Biochemist: The target is an N-acyl homoserine lactonase family protein from Bacillota: MKMYVLDNGVIRIISDNKVTGGGTADIPIHSFLFDTPEGYVLFDTGCDPDGMSGAWPAHMQVNPYIAGENGYVQERLAQLGLACDDIRYVVVSHLHIDHAGGLKFFPNAEVIVSRTELCKTLRDYVRRDFSGFHMQSDIESWLKAEIRWRPVPEDIEEFTLLPGLRILNFGPGHSYGMLGILAELDSGAKYLLAADTIYTKEHIGPPVQIAGIAYDAKGYVKTVERIVQRSQDEGADILFGHDMEQFRTLTKSMEGYYD

The starting binder is a nanobody: DVQLVESGGGLVQPGGSLRLSCAYSGSIYILNQVDWYRQAPGKERELVAGIYVSRSDEADSTNYADSVKGRFTISRDSAKNTVYLQMNSLKPEDTAVYYCNADLANLFFSRNYWGQGTQVTVSS

This is the structural model for those sequences.
């Protein structure tokens, strides 16, 4: 199978000059497309195109999301000659603002998500608790689109979705329930897609560093240790969630792919 | 502004105890993690103990260097924004400047802050 790295733009950190040393820093938002004999698989969906234009609350716009030219997930797919309905599976690492914002475009895909992540996100919606990174507008868009959820039960630690694509269920950590992918490409090259379980290479430590906010600190640390061990055991390269240094080295979908 | 204040160092005899405190201020930041380091003269700074703060109803996660395991205990008082290092059965080898390093988050971003250090001296 082939893997495409989809550039979905950046979050620009400008809300605290004392923290940033008087400048700005961009963190990459990205997703991955797998072209397999069994169909297309998308890992994460980026941000909602309507977010910065009013769908997100003001405090979520302080560090602006900048999609760039064709940065929304549906636009990157179109540049590859794909419609959103061509996607057989969408795997979401978790349901935060920058990972599930484009999910509404995939009503005909089977959506692989942690059961714990889905259930607790919907609990936040019912309780009107929008203080975190799960957007009210995203949740409402999923309900309206009638998303075809395929929740991963808590007792399933991993499974093969398609030949060469294993879904890793990390449980609670960064969010309520985290998923990753271990991919083996046609060349035999292996990649472990960590998403927000590890933001950058530096967060591995030692000691392990929590990046941003973590829901379950014990689960977070165990997940980082599990990923590092699995990367070593498989000879897999780790692809981080928000590492601009790594991201700059990656071939983006408009330039090529990995095989 | 974020302020990180260490206290509780001092002179103690071998076998004695001290309790170090690491207090932070800055109401707009969330505490993710505190690590205690120490540095003896002519040595590299080394990790002693760490605590990872859970935002859920789950317990915090702690870790210790082998050299202090069973003698040192790290704990947190969330009401006081303070992390403690209880040091028991102190040995001359524990003599060092102790630093706390706090990781404080602002929703999308976190940063490590260092304290000024507090001297611990274990001698007869």
């Amino acid at each position: 199978m082939k893997m495409y790295v989809l550039d979905n733009g950046v979050i620009r950190i400008i809300s605290d000059n004392k923290v940033t040393g008087g400048g700005t820093a961009d963190i990459p938002i990205h997703s991955f497309l797998f072209d397999t004999p069994e169909g297309y698989v998308l890992f994460d969906t980026g941000c909602d195109p309507d977010g910065m234009s009013g769908a997100w609350p003001a405090h979520m716009q302080v560090n602006p999301y900048i999609a760039g030219e064709n940065g929304y997930v549906q636009e990157r797919l179109a540049q590859l000659g794909l419609a959103c309905d061509d996607i057989r599976y969408v795997v979401v690492s978790h349901l935060h603002i920058d990972h599930a914002g484009g999910l509404k475009f995939f009503p005909n895909a089977e959506v692989i998500v942690s059961r714990t992540e889905l259930c607790k996100t919907l609990r936040d919606y019912v309780r009107r608790d929008f203080s975190g990174f799960h957007m009210q507008s995203d949740i409402e868009s999923w309900l309206k689109a009638e998303i075809r959820w395929r929740p991963v039960p808590e007792d399933i630690e991993e499974f093969t979705l398609l030949p060469g694509l294993r879904i890793l269920n990390f449980g609670p950590g960064h969010s309520y329930g985290m998923l990753g992918i271990l991919a083996e490409l046609d060349s035999g090259a292996k990649y472990l897609l960590a998403a927000d379980t590890i933001y950058t290479k530096e967060h591995i430590g030692p000691p392990v560093q929590i990046a941003g906010i973590a829901y379950d600190a014990k689960g977070y640390v165990k997940t980082v240790e599990r990923i590092v061990q699995r990367s070593q055991d498989e000879g897999a390269d780790i692809l981080f969630g928000h590492d601009m240094e790594q991201f700059r080295t990656l071939t983006k979908s408009m330039e090529g792919y990995y095989d | 502004d974020v302020q990180l204040v260490e206290s509780g160092g001092g002179l103690v005899q071998p076998g004695g105890s001290l309790r170090l405190s690491c207090a932070y201020s800055g109401s707009i930041y969330i505490l993710n993690q505190v690590d205690w380091y120490r540095q003896a003269p002519g040595k590299e700074r080394e990790l002693v103990a760490g605590i990872y703060v859970s935002r859920s109803d789950e317990a915090d996660s702690t870790n210790y260097a082998d050299s202090v395991k069973g003698r040192f205990t790290i704990s947190r008082d969330s009401a006081k924004n303070t992390v403690y290092l209880q040091m028991n059965s102190l040995k001359p080898e524990d003599t060092a400047v102790y630093y706390c390093n706090a990781d404080l988050a602002n929703l999308f971003f976190s940063r490590n802050y260092w304290g000024q250090g507090t001297q611990v001296t274990v001698s007869s």

What is the site like?

Structural biologist: It includes the target's loop from P207 to D216, the helix after it, and strands bearing I11, I13 and I27. Numbering is sequential along each chain, with no antibody scheme. Every structure and outcome here is computed rather than measured. The starting nanobody, our first baseline, has no reliable pose.

Biochemist: The first round is N32→H, in the binder's CDR1. What happens?

Structural biologist: N32 has no defined partners, and the variant ranks lower. It too lacks a pose, so contacts offer no explanation.

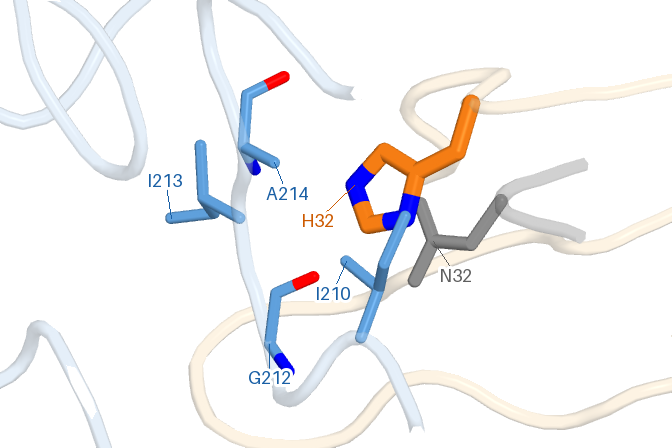
N32→H with target I210, G212, I213 and A214, showing the old side chain in gray, the new in orange and target residues in blue. The close-ups each come from a single predicted structure, whose polar contacts are dashed; the text counts only contacts that most of the models share.

Biochemist: And F109→L, in CDR3, where contacts are likewise undefined?

Structural biologist: It ranks far higher and becomes the baseline. A credible pose appears, with L109 against target I13. Leucine probably fits this hydrophobic spot better than a rigid ring.

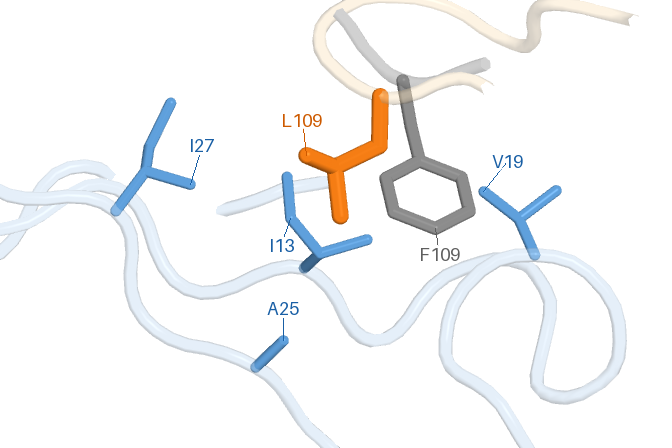
F109→L with target I13, V19, A25 and I27.

Biochemist: What about R55→H, in CDR2?

Structural biologist: R55 lies against target I213 and A214, and hydrogen bonds to A214 backbone to backbone. The mutation is predicted to impair binding severely, and the pose dissolves. Histidine could make the same backbone bond, so the cause is unclear.

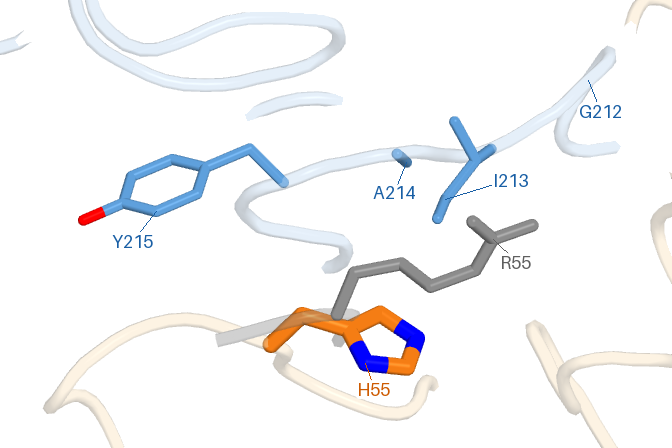
R55→H with target G212, I213, A214 and Y215.

Biochemist: How does F108→Y fare?

Structural biologist: F108, in CDR3, nestles among target I11, I13, M60, I97 and F133. Tyrosine scores far below it, keeping I11, I13 and F133 but trading M60 and I97 for N63. The added hydroxyl probably suits this greasy pocket poorly.

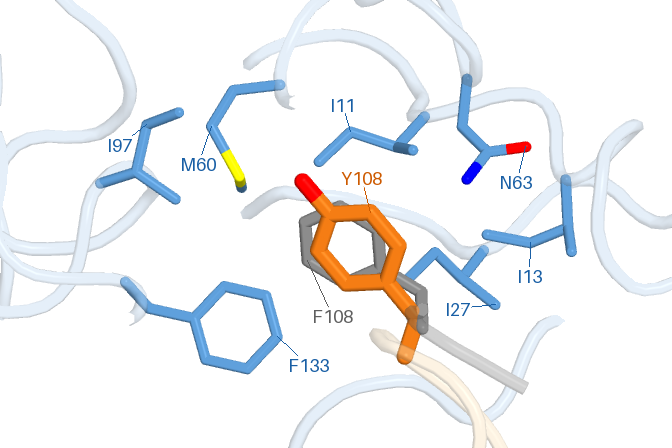
F108→Y with target I11, I13, M60, N63, I97 and F133.

Biochemist: Next is N32→H + R111→N.

Structural biologist: In this baseline, N32 touches target I210 and hydrogen bonds to the backbone of G212, while R111 in CDR3 leans on target V19. The pair ranks much lower, with no settled pose. Either mutation could be responsible.

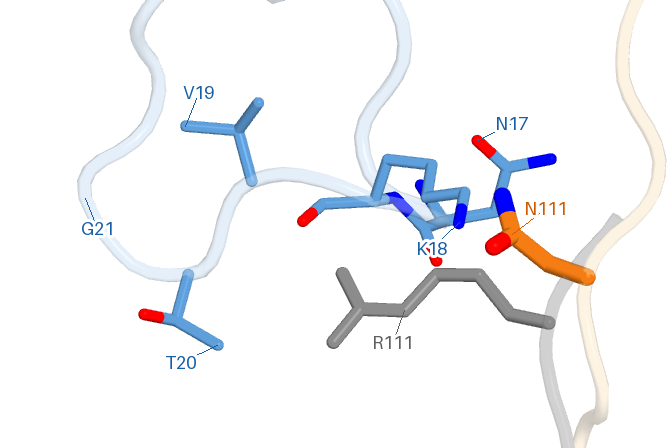
R111→N with target N17, K18, V19 and T20.

Biochemist: Suppose CDR1 takes N32→M + Q33→S?

Structural biologist: N32 holds target I210 and G212. Q33 rests on target Q209 and hydrogen bonds to the backbone of V208 and I210. The variant is predicted to bind far worse. The pose shifts: M32 meets target I213 and A214, S33 finds no lasting partner, and binder L47 and Y52 leave target P207 and V208. New contacts elsewhere apparently cannot replace the hydrogen bonds to the loop.

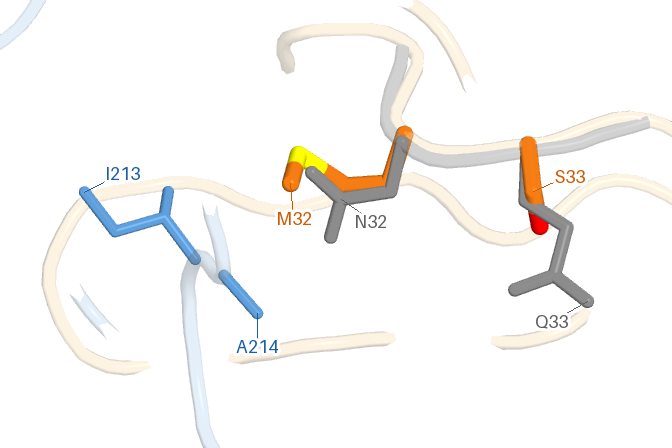
N32→M + Q33→S with target I213 and A214, the old binder laid onto the new pose.

Biochemist: And N32→Y + L107→E?

Structural biologist: N32 has the same contacts, and L107 in CDR3 only grazes target H59, N63, F133 and G212. This scores far below the baseline and cannot be placed reliably. Tyrosine may crowd the loop, or glutamate may put a charge in nonpolar surroundings.

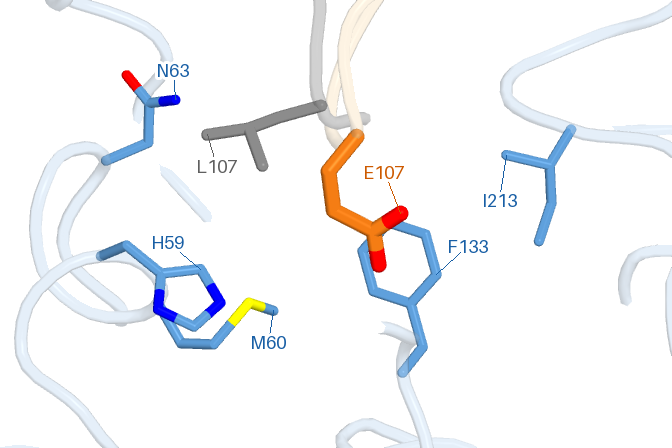
L107→E with target H59, M60, N63 and F133, the variant laid onto the earlier design's pose.

Biochemist: What does S56→D + F108→V do?

Structural biologist: S56, in CDR2, touches target Y215 and hydrogen bonds to its backbone, while F108 fills its hydrophobic pocket. Together the mutations are predicted to impair binding badly, leaving no clear pose. Valine may underfill the pocket, and aspartate may be repelled by target D216.

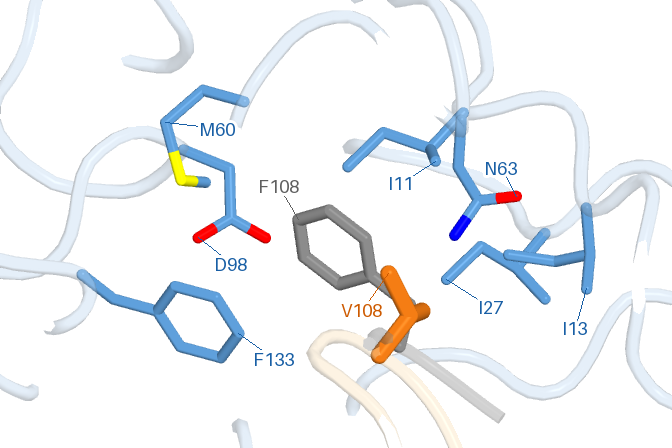
F108→V with target I11, I13, I27, M60 and F133.

Biochemist: Now N32→H alone, on the baseline carrying L109?

Structural biologist: It replaces the asparagine that engages target I210 and G212, and ranks far lower. The pose is lost, suggesting that this background does not accommodate the ring.

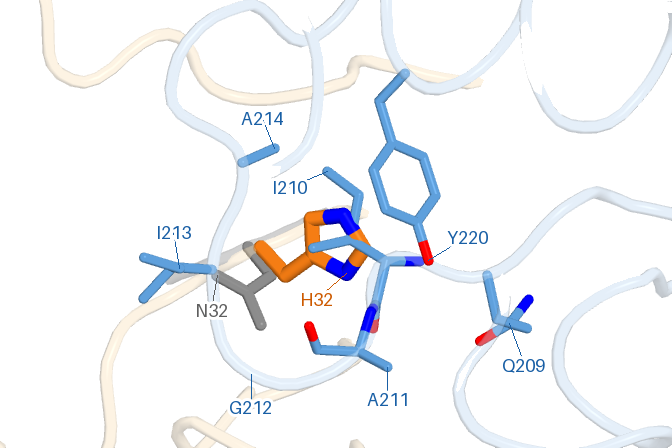
N32→H with target I210, A211 and G212, the variant laid onto the earlier design's pose.

Biochemist: How about D35→I + S54→Y?

Structural biologist: D35, in CDR1, just brushes target P207 and Q209. S54, in CDR2, hydrogen bonds to the backbone of target A217. The variant is predicted to bind much worse and has no dependable pose. Tyrosine may be too large for the serine's place, though isoleucine could also contribute.

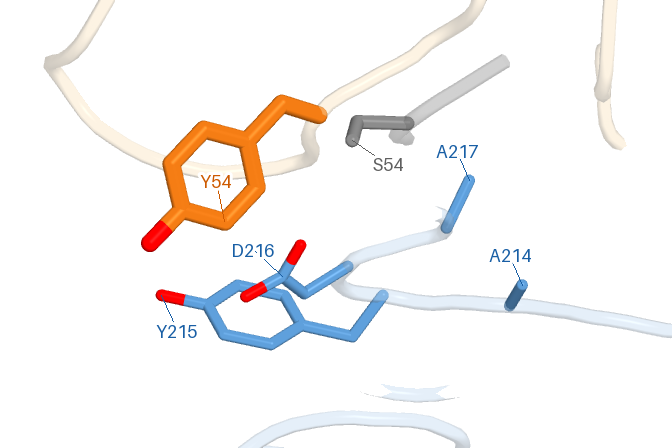
S54→Y with target A214, Y215, D216 and A217.

Biochemist: And L109→F + S110→T?

Structural biologist: L109 sits on target I13, and S110 skims target I210, A211 and G212. The pair scores well below the baseline, a large drop, and the pose disappears. That fits the earlier preference for leucine, although threonine's share is unknown.

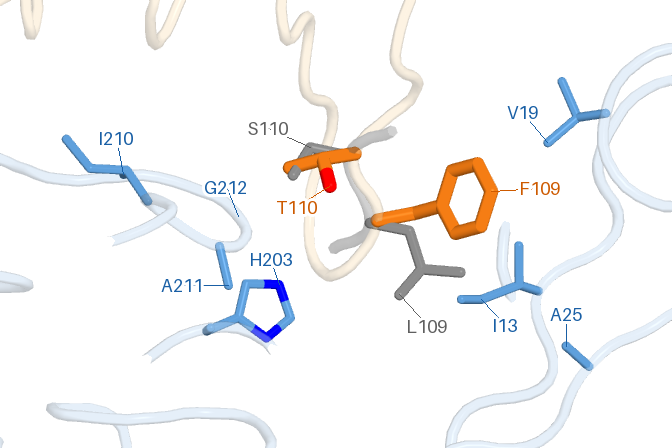
L109→F + S110→T with target I13, V19, I210, A211 and G212.

Biochemist: What comes of D35→F + R55→Y?

Structural biologist: D35 hardly reaches target P207 and Q209, while R55 contacts target I213 and A214. This ranks higher, and both mutations enter the baseline. F35 packs against P207, and Y55 keeps I213 and the backbone bond to A214. Binder I30 reaches target I213, E58 gains a hydrogen bond to target Y215, and Q33 swaps its bond to target V208 for one to Q209. An aromatic ring against proline plausibly helps, but neither mutation is tested alone.

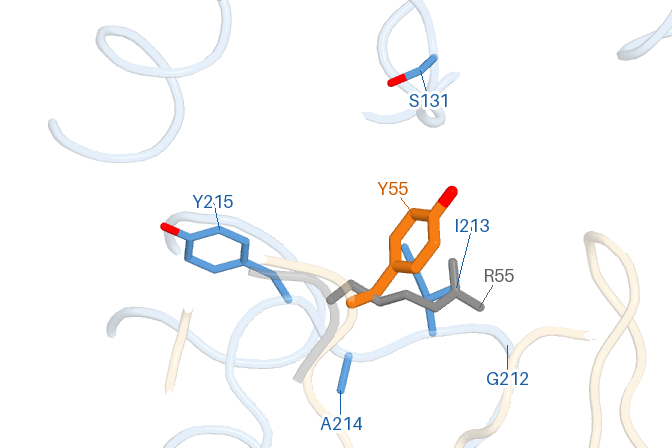
R55→Y with target G212, I213, A214 and Y215.

Biochemist: Then N32→H + Y55→Q?

Structural biologist: N32 still meets target I210 and G212, and Y55 meets I213 and A214. The pair is predicted to improve binding and is carried forward. H32 hydrogen bonds to the backbone of both I210 and G212, and packs along I210, A211 and G212. Q55 keeps the backbone bond and rests on A214, while binder I30 leaves I213. Histidine ranked lower before, so its fit probably depends on the residues now at binder positions 35 and 55.

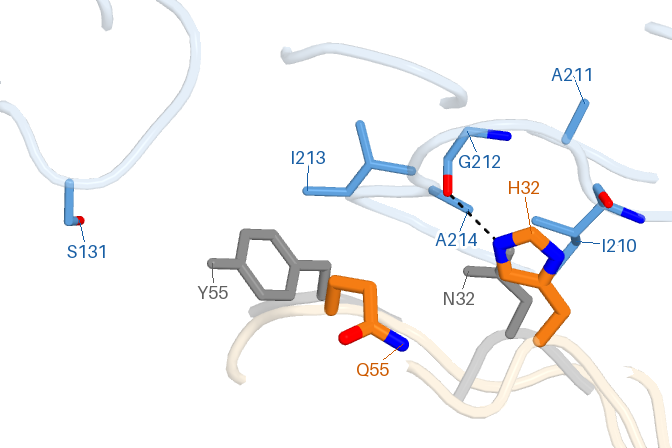
N32→H + Y55→Q with target I210, A211, G212, I213 and A214.

Biochemist: What about Y29→Q + E58→Y?

Structural biologist: Y29, in CDR1, has only glancing contact with target K18. E58, in CDR2, hydrogen bonds to target Y215 and lies against it and the like-charged D216. The variant scores below the baseline. Q29 has no stable partner, Y58 keeps the packing without the hydrogen bond, and binder Q33 stops packing on target Q209. Removing the repulsion apparently does not cover these losses.

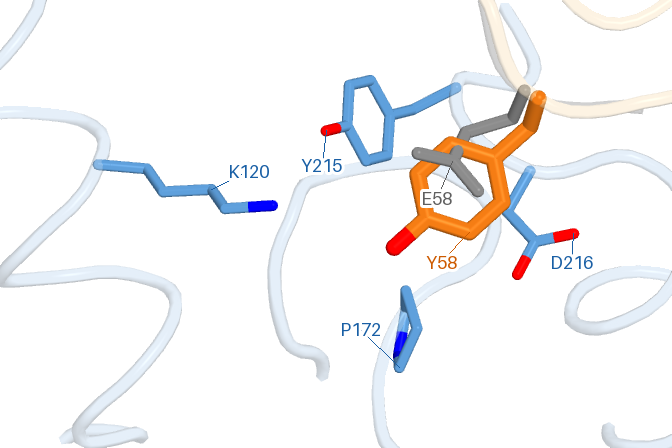
E58→Y with target Y215 and D216.

Biochemist: And V53→I + F108→D?

Structural biologist: V53, in CDR2, lightly touches target I210, A214 and A217. F108 now lies among target I11, I13, I27 and N63. This is predicted to bind worse. I53 stays just as peripheral. D108 keeps I27 and hydrogen bonds to target Y199, and binder L107 settles on target N63. Losing hydrophobic contact with I11 and I13 is the likelier cost.

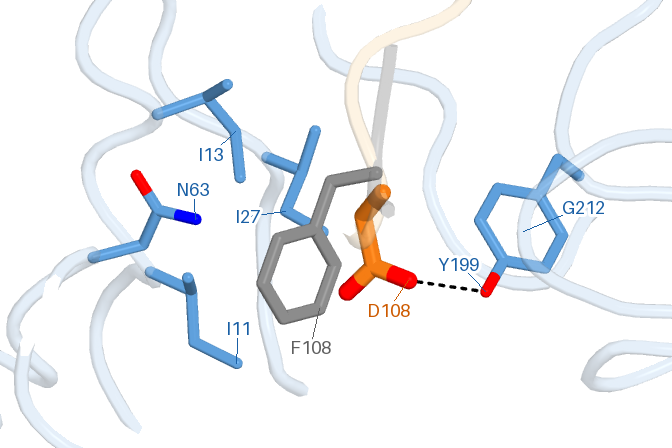
F108→D with target I11, I13, I27, N63 and Y199.

Biochemist: How does Q55→L + E58→W do?

Structural biologist: Q55 holds target A214, and E58 holds Y215 and D216. The variant ranks far lower. L55 preserves the A214 contacts, but W58 finds no consistent partner and the pose moves. Binder H32 loses target I210 and A211, while F108 and S110 pick up target H59 and N17. Tryptophan's bulk is a plausible cause, though it is not isolated.

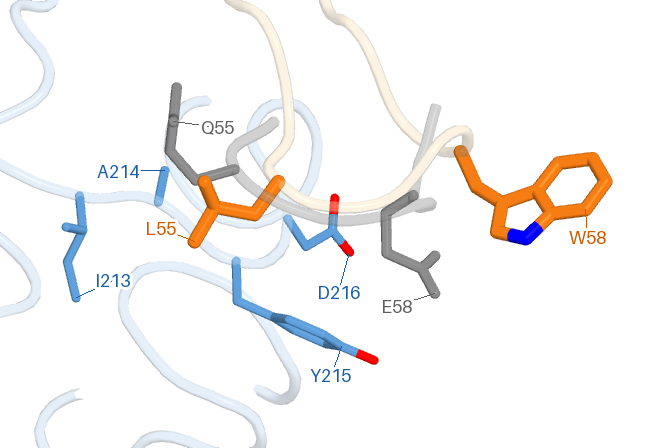
Q55→L + E58→W with target I213, A214, Y215 and D216.

Biochemist: And Y29→H + Q33→G?

Structural biologist: Y29 grazes target K18, while Q33 hydrogen bonds to target Q209 and the backbone of I210. The pair is predicted to impair binding greatly, and no convincing pose remains. Glycine has no side chain to grip the loop, which probably matters more than the change at 29.

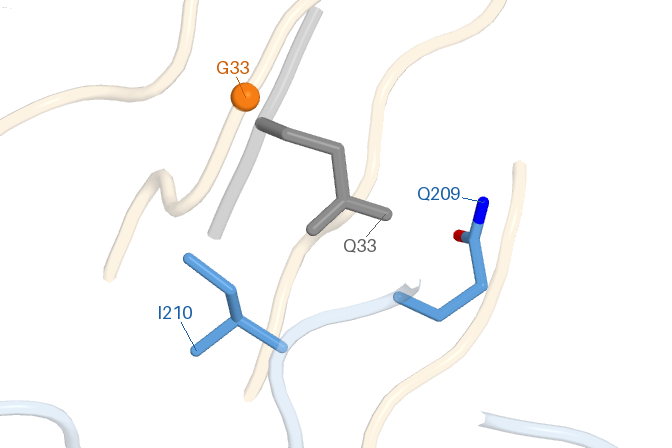
Y29→H + Q33→G with target Q209 and I210.

Biochemist: Which design comes out best overall?

Structural biologist: The one carrying N32→H + D35→F + R55→Q + F109→L. It ranks far higher than the start, with a confidently predicted interface: DVQLVESGGGLVQPGGSLRLSCAYSGSIYILHQVFWYRQAPGKERELVAGIYVSQSDEADSTNYADSVKGRFTISRDSAKNTVYLQMNSLKPEDTAVYYCNADLANLFLSRNYWGQGTQVTVSS

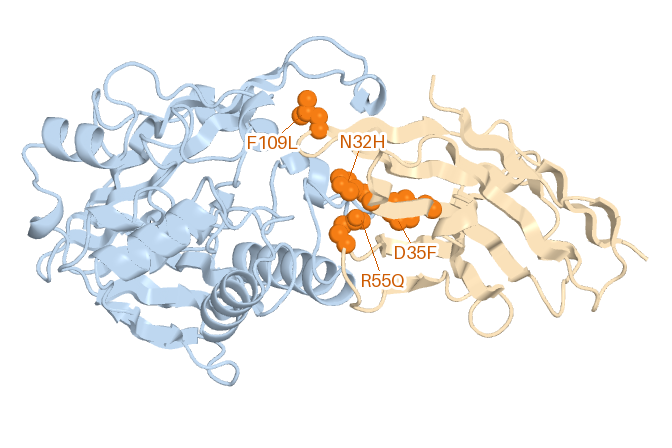
The whole final complex, with the target in pale blue, the binder in pale orange and side chains that differ from the start as orange spheres.

Biochemist: So what does this target want from a binder?

Structural biologist: The predictions favor hydrogen bonds along the target's exposed backbone from V208 to A217. Binder H32 and Q33 supply them from CDR1, and Y52, S54, Q55 and S56 from CDR2, with E58 bonding to target Y215. That suggests polar side chains at 32 and 33, and small ones at 54 and 56. Position 55 bonds through its backbone and accepts arginine, tyrosine or glutamine in the backgrounds seen, though histidine ranks far lower.

They also favor hydrophobic packing: binder F35 and framework L47 on target P207, L107 on target F133, phenylalanine at 108 among target I11, I13 and I27, and leucine at 109 on I13.

They argue against a hydroxyl or charge at 108 and phenylalanine at 109. Less firmly, since these come in paired mutations, they disfavor shortening Q33 or putting large aromatics at 54 or 58. Histidine at 32 is favored only alongside F35 and Q55, so avoid judging it apart from its background.